Variants of a minibinder against a halobacterial transcription regulator

The target was a transcription regulator from Halobacteria, or possibly one domain of it.

Target sequence: MTTQPTDADTEEKTDAEQKNSDLCNVVGAVEEIGTEWKLITLHNLRDGEKRFNELKRATGASSYTLSRVLDDLEAEGFVDNRKELESPVASYYTLTEKGAGLCPVFEALDDWGANWLE

Starting binder sequence: SRKKEVRASFKELAPKILDALKENPSPKEAIDGMRLLRDIFKAIMRRVPGPGGPSPADEAEDDAFFEELLRRIAQ

A model of the two together, with the target as the first chain:
């Protein structure tokens, strides 16, 4: 019984929590640990580049899980990593053109999942 | 059955997704995107409630469906 509108009542949720909820039907259906985190991570990069700790907060993943997922996504060509020579050195992650090409896919899946997955 | 309905609706969605993926710079990149979509589909169908698990005939049909989409990207 989930008639409690907890998420709707928290309009001041972080931007990350709202973005994750946009994919919640699909994420809940796939629940394969590697695939789930890949979807969440790619979704959180839709809005632009993020540092590792920003992604960690946005995704809710452990550092270990996020590091492995980002390595996989980088090896697969969906994500780029660049380093800034700042103090301290910062790693920034962005979608490649290949990764950005998945954004319409995620929008279609979200609409579809809302109608077909509960 | 609900499982058959979900499978059919996803197979109607997938060609529209193919069109979006063909906007990628190269067929190789679009192929990788379609393979990710196939993995998502298989994970979803494993969790949709229905009589028994996925039948071998349904899985073969699904595999053939995605192989055809992959061929369309590679052409």
């Amino acid at each position: 019984m989930t008639t409690q509108p907890t998420d709707a009542d928290t309009e001041e949720k972080t931007d990350a929590e709202q973005k994750n909820s946009d994919l919640c039907n699909v994420v809940g259906a796939v629940e394969e640990i590697g695939t789930e985190w890949k979807l969440i991570t790619l979704h959180n990069l839709r809005d632009g580049e993020k540092r590792f700790n920003e992604l960690k907060r946005a995704t809710g993943a452990s550092s270990y899980t996020l590091s492995r997922v980002l390595d996989d996504l980088e090896a697969e060509g969906f994500v780029d990593n660049r380093k800034e020579l700042e103090s301290p050195v910062a790693s920034y992650y962005t979608l490649t053109e290949k990764g950005a090409g998945l954004c319409p896919v995620f929008e279609a899946l979200d609409d579809w999942g809302a109608n077909w997955l509960e | 059955s609900r499982k058959k309905e979900v499978r059919a609706s996803f197979k109607e969605l997938a060609p529209k997704i193919l069109d979006a993926l063909k906007e990628n710079p190269s067929p190789k990149e679009a192929i990788d995107g379609m393979r990710l979509l196939r993995d998502i589909f298989k994970a979803i169908m494993r969790r949709v409630p229905g009589p028994g698990g996925p039948s071998p005939a349904d899985e073969a049909e699904d595999d053939a469906f995605f192989e055809e989409l992959l061929r369309r990207i590679a052409q």

All structures and binding effects described here were computed, not measured.

Trial 1 made the mutations E29D+A43L in helix 2 of the starting binder, where E29 lay against target K98 and A43 against target V30. Predicted binding was improved, and the variant became the incumbent, the basis for further mutation. D29 formed a salt bridge with target K98, and L43 reached target E32 and E36. The leucine may have buried more surface, although neither mutation was tested alone.

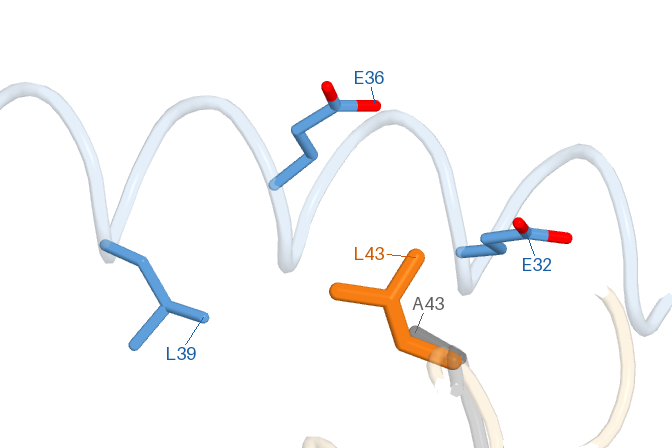
A43L with target E32, E36 and L39, the old binder laid onto the new pose (old side chain gray, new orange, target blue). Each close-up shows one of several predicted models, with close polar atoms joined by dashes; the text goes by what most predictions agree on, which may be fewer bonds.

Trial 2 tested V6Y+D29E. V6, in helix 1, touched target W112, while D29 paired with target K98. The combination was predicted to be severely damaging, and no reliable bound arrangement emerged. Since the starting binder had accommodated E29, the bulky tyrosine was the likelier cause.

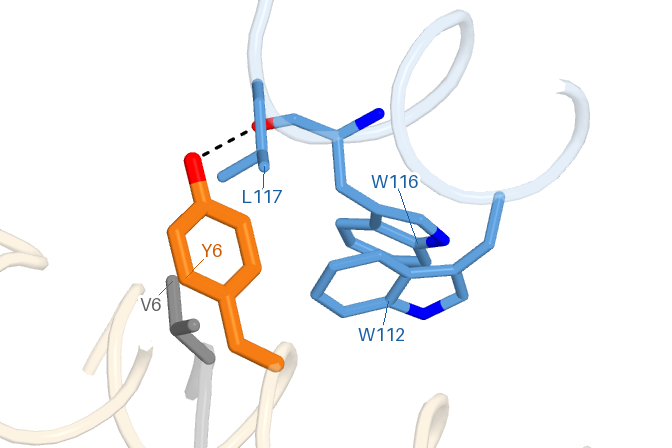
V6Y with target W112, W116 and L117.

Trial 3 introduced S26P+K42P, in a loop and helix 2 respectively, where neither residue had a steady target partner. The variant was a poorer predicted binder. The prolines made no lasting contacts either, but binder R46 lost its salt bridge to target E32. Proline lacks a backbone hydrogen-bond donor, so P42 may have distorted the helix.

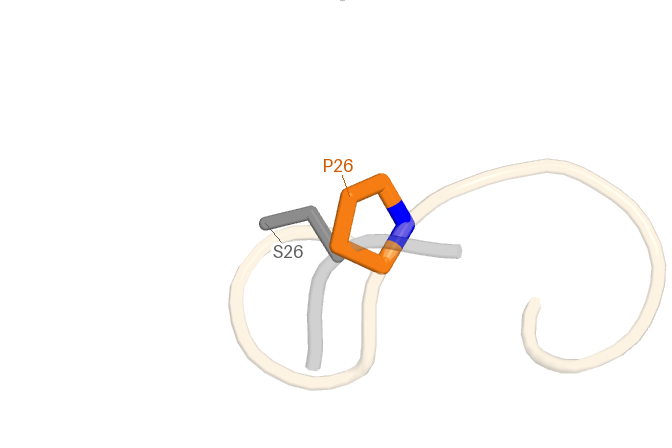
S26P, with no target residue near enough to draw.

Trial 4 combined S9T+R47M. S9, in helix 1, hydrogen-bonded to target W112 and W116, and R47, in helix 2, formed salt bridges with target E32 and E36. Predicted binding was reduced. T9 kept only the hydrogen bond to W112, and M47 found no stable partner, so either loss of polar contact could have been responsible.

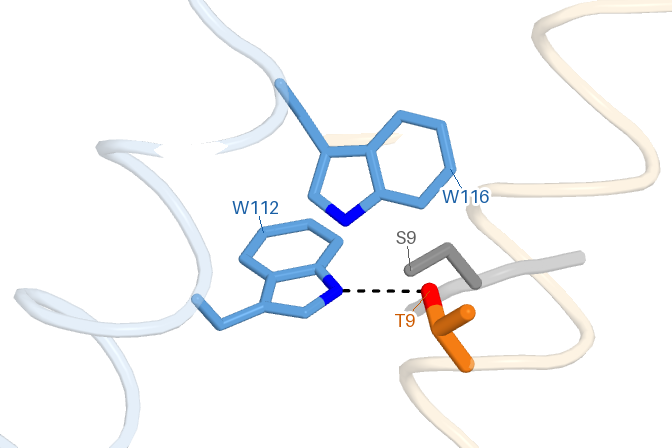
S9T with target W112 and W116.

Trial 5 tested D32Y+G53N. In helix 2, D32 made a salt bridge with target K98, whereas loop residue G53 had no regular contact. The pair was computed to be unfavorable. Y32 lay against target F78, and N53 remained unengaged. The aromatic contact probably did not make up for the lost charge pair.

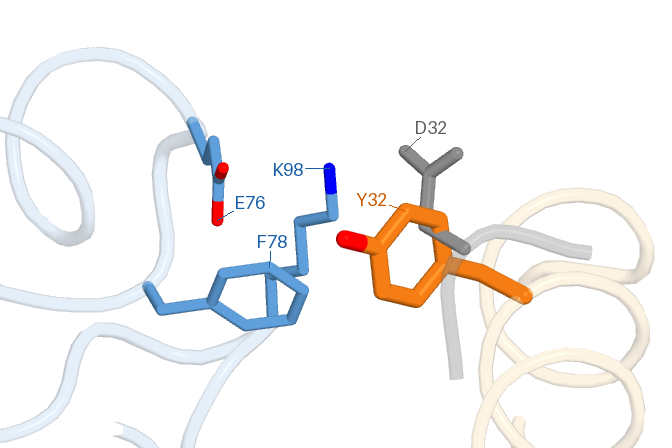
D32Y with target E76, F78 and K98.

Trial 6 made D29Y+R46T in helix 2. D29 paired with target K98, while R46 touched target G28 and formed a salt bridge with target E32. Predicted binding was reduced. The binder shifted, with Y29 resting on target E97 and K98 and T46 lacking a steady contact. Losing one or both salt bridges was a plausible cause.

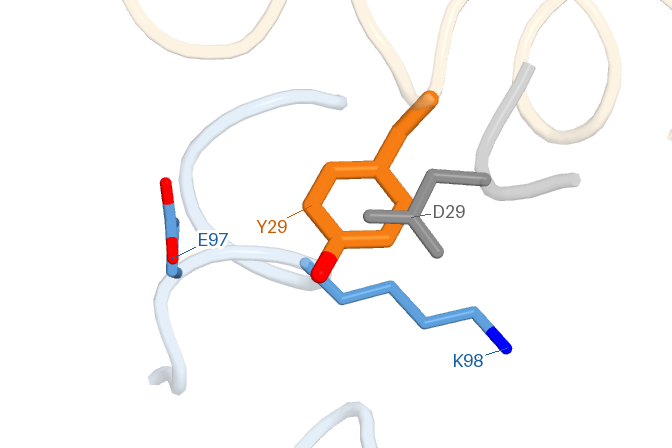
D29Y with target E97 and K98.

Trial 7 placed S9W+F10I in helix 1, where S9 hydrogen-bonded to target W112 and W116 and F10 nestled against target L109 and W112. The result was computed to be strongly unfavorable, and the binder could not be placed with confidence. Crowding by tryptophan, loss of the phenyl ring, or both may have spoiled the fit.

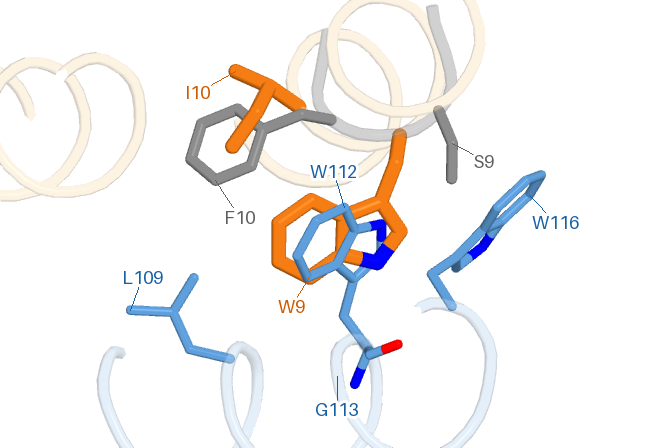
S9W+F10I laid onto the earlier design's pose, with target L109, W112, G113 and W116.

Trial 8 tested E5A+D39S. E5, in helix 1, grazed target W116, and D39, in helix 2, lay against target T35. Predicted binding was essentially unchanged, and the incumbent stayed. A5 had no steady contact and S39 only brushed T35, suggesting that neither acidic side chain had contributed much.

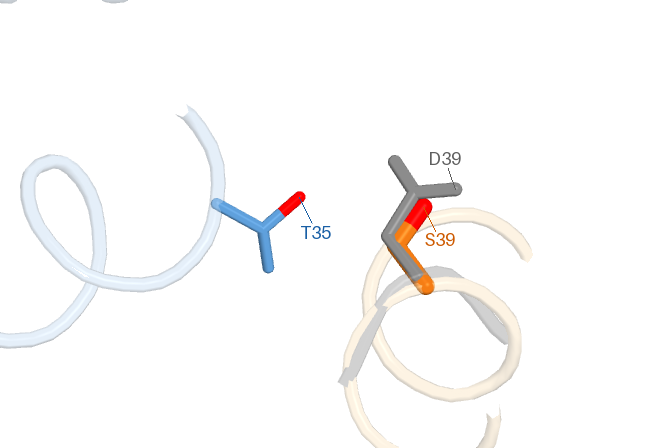
D39S with target T35.

Trial 9 introduced R2L+R46G. R2, in helix 1, touched target W116 and hydrogen-bonded to its backbone, while R46 paired with target E32. The mutations were predicted to be damaging. L2 still touched W116 but lost the hydrogen bond, and G46 had no lasting contact. Together with trial 6, this implicated the R46 salt bridge, although glycine may also have loosened the helix.

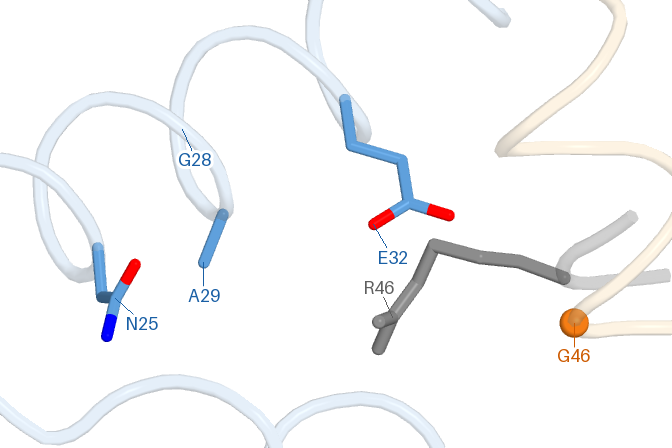
R46G with target N25, G28, A29 and E32.

Trial 10 combined P25L+L36F. Loop residue P25 had no consistent partner, and L36, in helix 2, just reached target L42 and L102. The pair was predicted to be advantageous and was carried forward. L25 met target K98 and G101, while F36 settled among target K38, L39, L42, L102 and F106. Added nonpolar packing at either site could explain the gain.

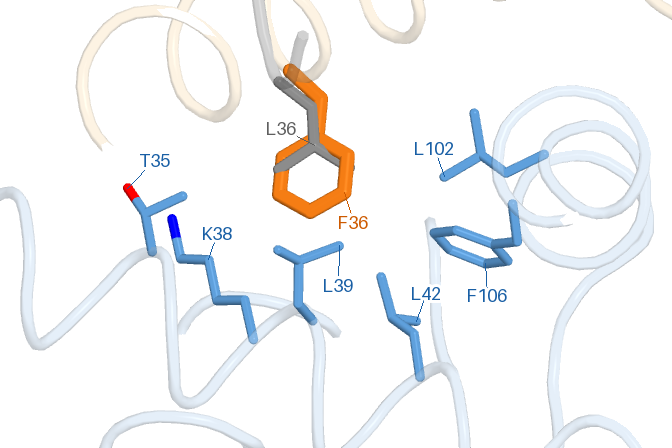
L36F with target T35, K38, L39, L42, L102 and F106.

Trial 11 applied F36L+D39S to the new incumbent, in which F36 occupied that largely hydrophobic pocket and D39 touched target T35. Predicted binding was about the same, and the incumbent was retained. L36 again only skimmed target L42 and L102, while S39 stayed against T35. Because D39S had also been tolerated in trial 8, this hinted that L25 mattered more than F36 in trial 10.

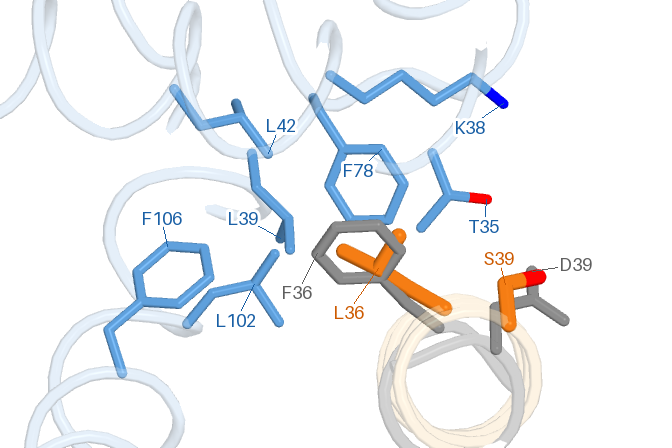
F36L+D39S with target T35, K38, L39, L42, F78, L102 and F106.

Trial 12 made I17M+A20I in helix 1, where I17 contacted target V105 and A108 and A20 scarcely reached target P104. The variant was a better predicted binder and became the incumbent. M17 lay against target V105 and L109, I20 covered target P104 and V105, and binder L37 exchanged target L109 for V105. The longer side chains probably fitted this nonpolar helix face better, though their separate effects were unknown.

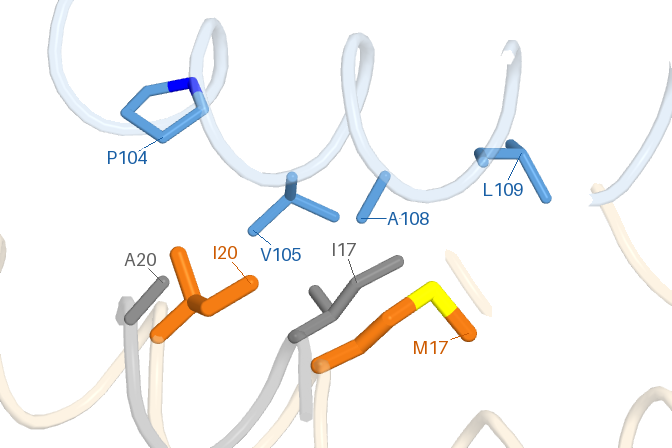
I17M+A20I with target P104, V105, A108 and L109.

Trial 13 tested D32Y+L37Y in helix 2, where D32 paired with target K98 and L37 touched target V105. Predicted binding was greatly reduced. Y32 again traded the salt bridge for target F78, and Y37 made only glancing contact with target L109. A poorly fitting tyrosine at position 37 may have compounded the loss of the charge pair.

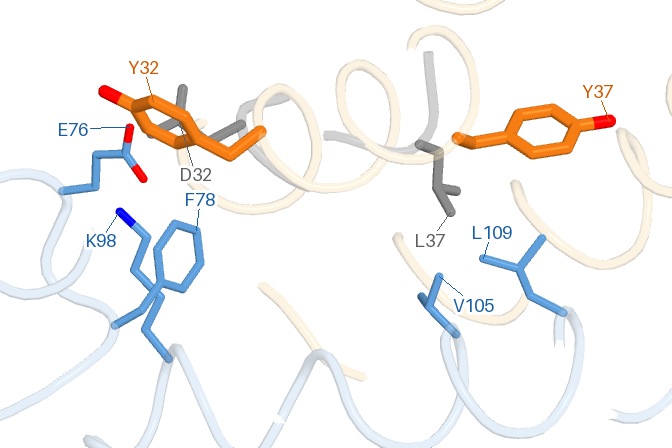
D32Y+L37Y with target E76, F78, K98, V105 and L109.

Trial 14 introduced R2F+D29P. R2 hydrogen-bonded to the backbone of target W116, and D29 paired with target K98. The mutations were predicted to be tolerated but were not kept. F2 and P29 touched the same partners without the hydrogen bond or salt bridge, so both interactions appeared replaceable. Proline may have been acceptable because it sat near the start of its helix.

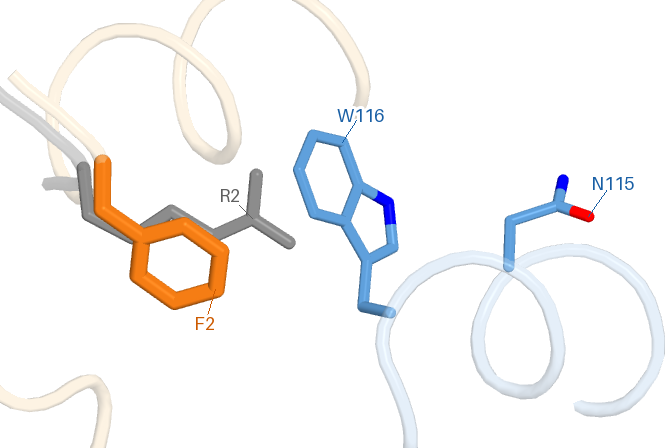
R2F with target N115 and W116.

Trial 15 placed E5Y+L13W in helix 1, where E5 grazed target W116 and L13 contacted target L109 and W112. Predicted binding was roughly unchanged, leaving the incumbent in place. Y5 remained marginal, and W13 added target A108, but binder F10 lost contact with target L109. Gains and losses in packing may have cancelled.

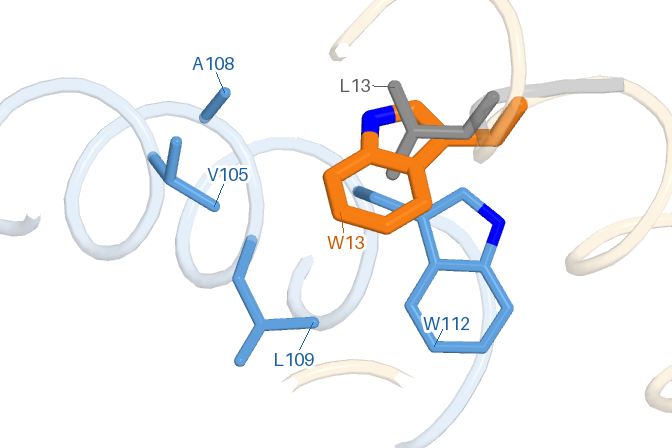
L13W with target V105, A108, L109 and W112.

Trial 16 combined V6L+I20H. V6 touched target W112, and I20 rested on target P104 and V105. The variant was a much poorer predicted binder. L6 reached both target W112 and W116, while H20 kept only P104. Polar histidine may have suited the nonpolar patch badly, but position 6 had also been enlarged in trial 2, so neither mutation could be cleared.

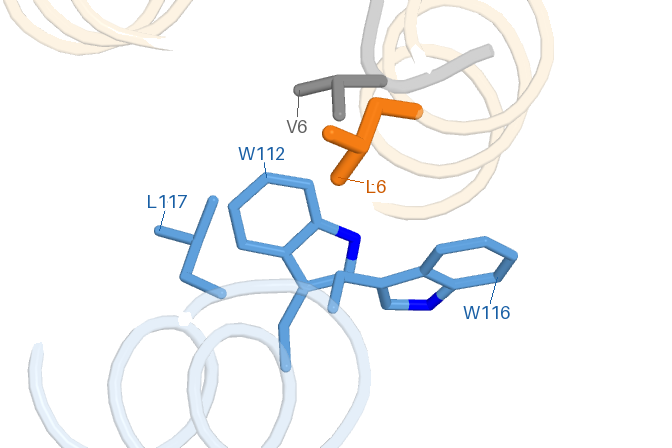
V6L with target W112, W116 and L117.

Trial 17 tested R2M+D39N. R2 hydrogen-bonded to the backbone of target W116, and D39 now only brushed target T35. The pair was computed to be about neutral and was not adopted. M2 made slight contact with W116, and N39 lay against T35, again suggesting that both positions were permissive.

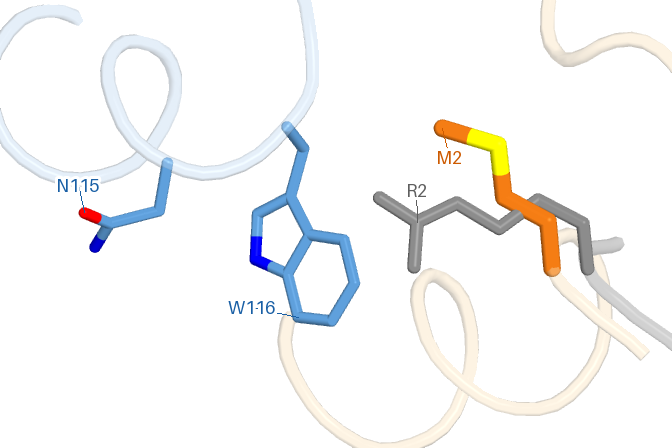
R2M with target N115 and W116.

The best design came from trial 12 and carried I17M+A20I+P25L+E29D+L36F+A43L. It was a far better predicted binder than the start, and its interface was modelled with confidence.

Final binder sequence: SRKKEVRASFKELAPKMLDILKENLSPKDAIDGMRFLRDIFKLIMRRVPGPGGPSPADEAEDDAFFEELLRRIAQ

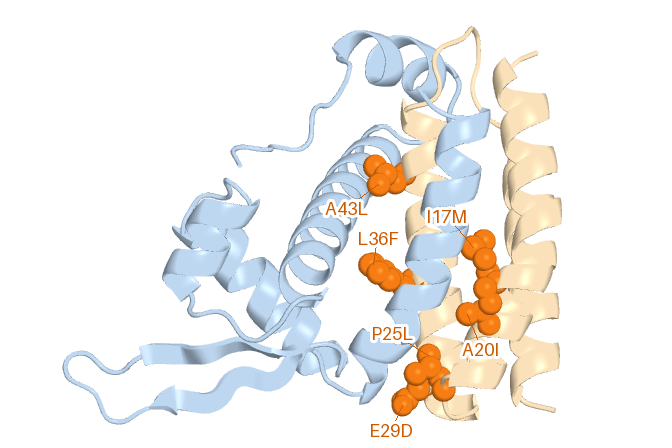
The final complex, with the target pale blue, the binder pale orange and side chains that differ from the start as orange spheres.

The predictions favored a binder that covered the target's nonpolar stretch from G101 to W116. That meant hydrophobic binder residues at F10, L13, M17, I20, L21 and L37, with L25 extending the contact from the loop, and small V6 and hydrogen-bonding S9 beside the target's tryptophans. Helix 2 added I40, L43 and I44, and either phenylalanine or leucine appeared to serve at position 36. Around this core, the favored designs kept complementary charges, with binder D32 facing target K98 and binder R46 and R47 facing target E32 and E36.

Binder positions 2, 5 and 39 accepted varied side chains, position 13 accepted tryptophan, and the D29 salt bridge seemed dispensable. The predictions argued against larger residues at 6 or 9, isoleucine at 10, histidine at 20, tyrosine at 37, proline within the body of helix 2, and removal of the charges at 32, 46 or 47. Because every trial paired two mutations, each of these single-position preferences remained an inference.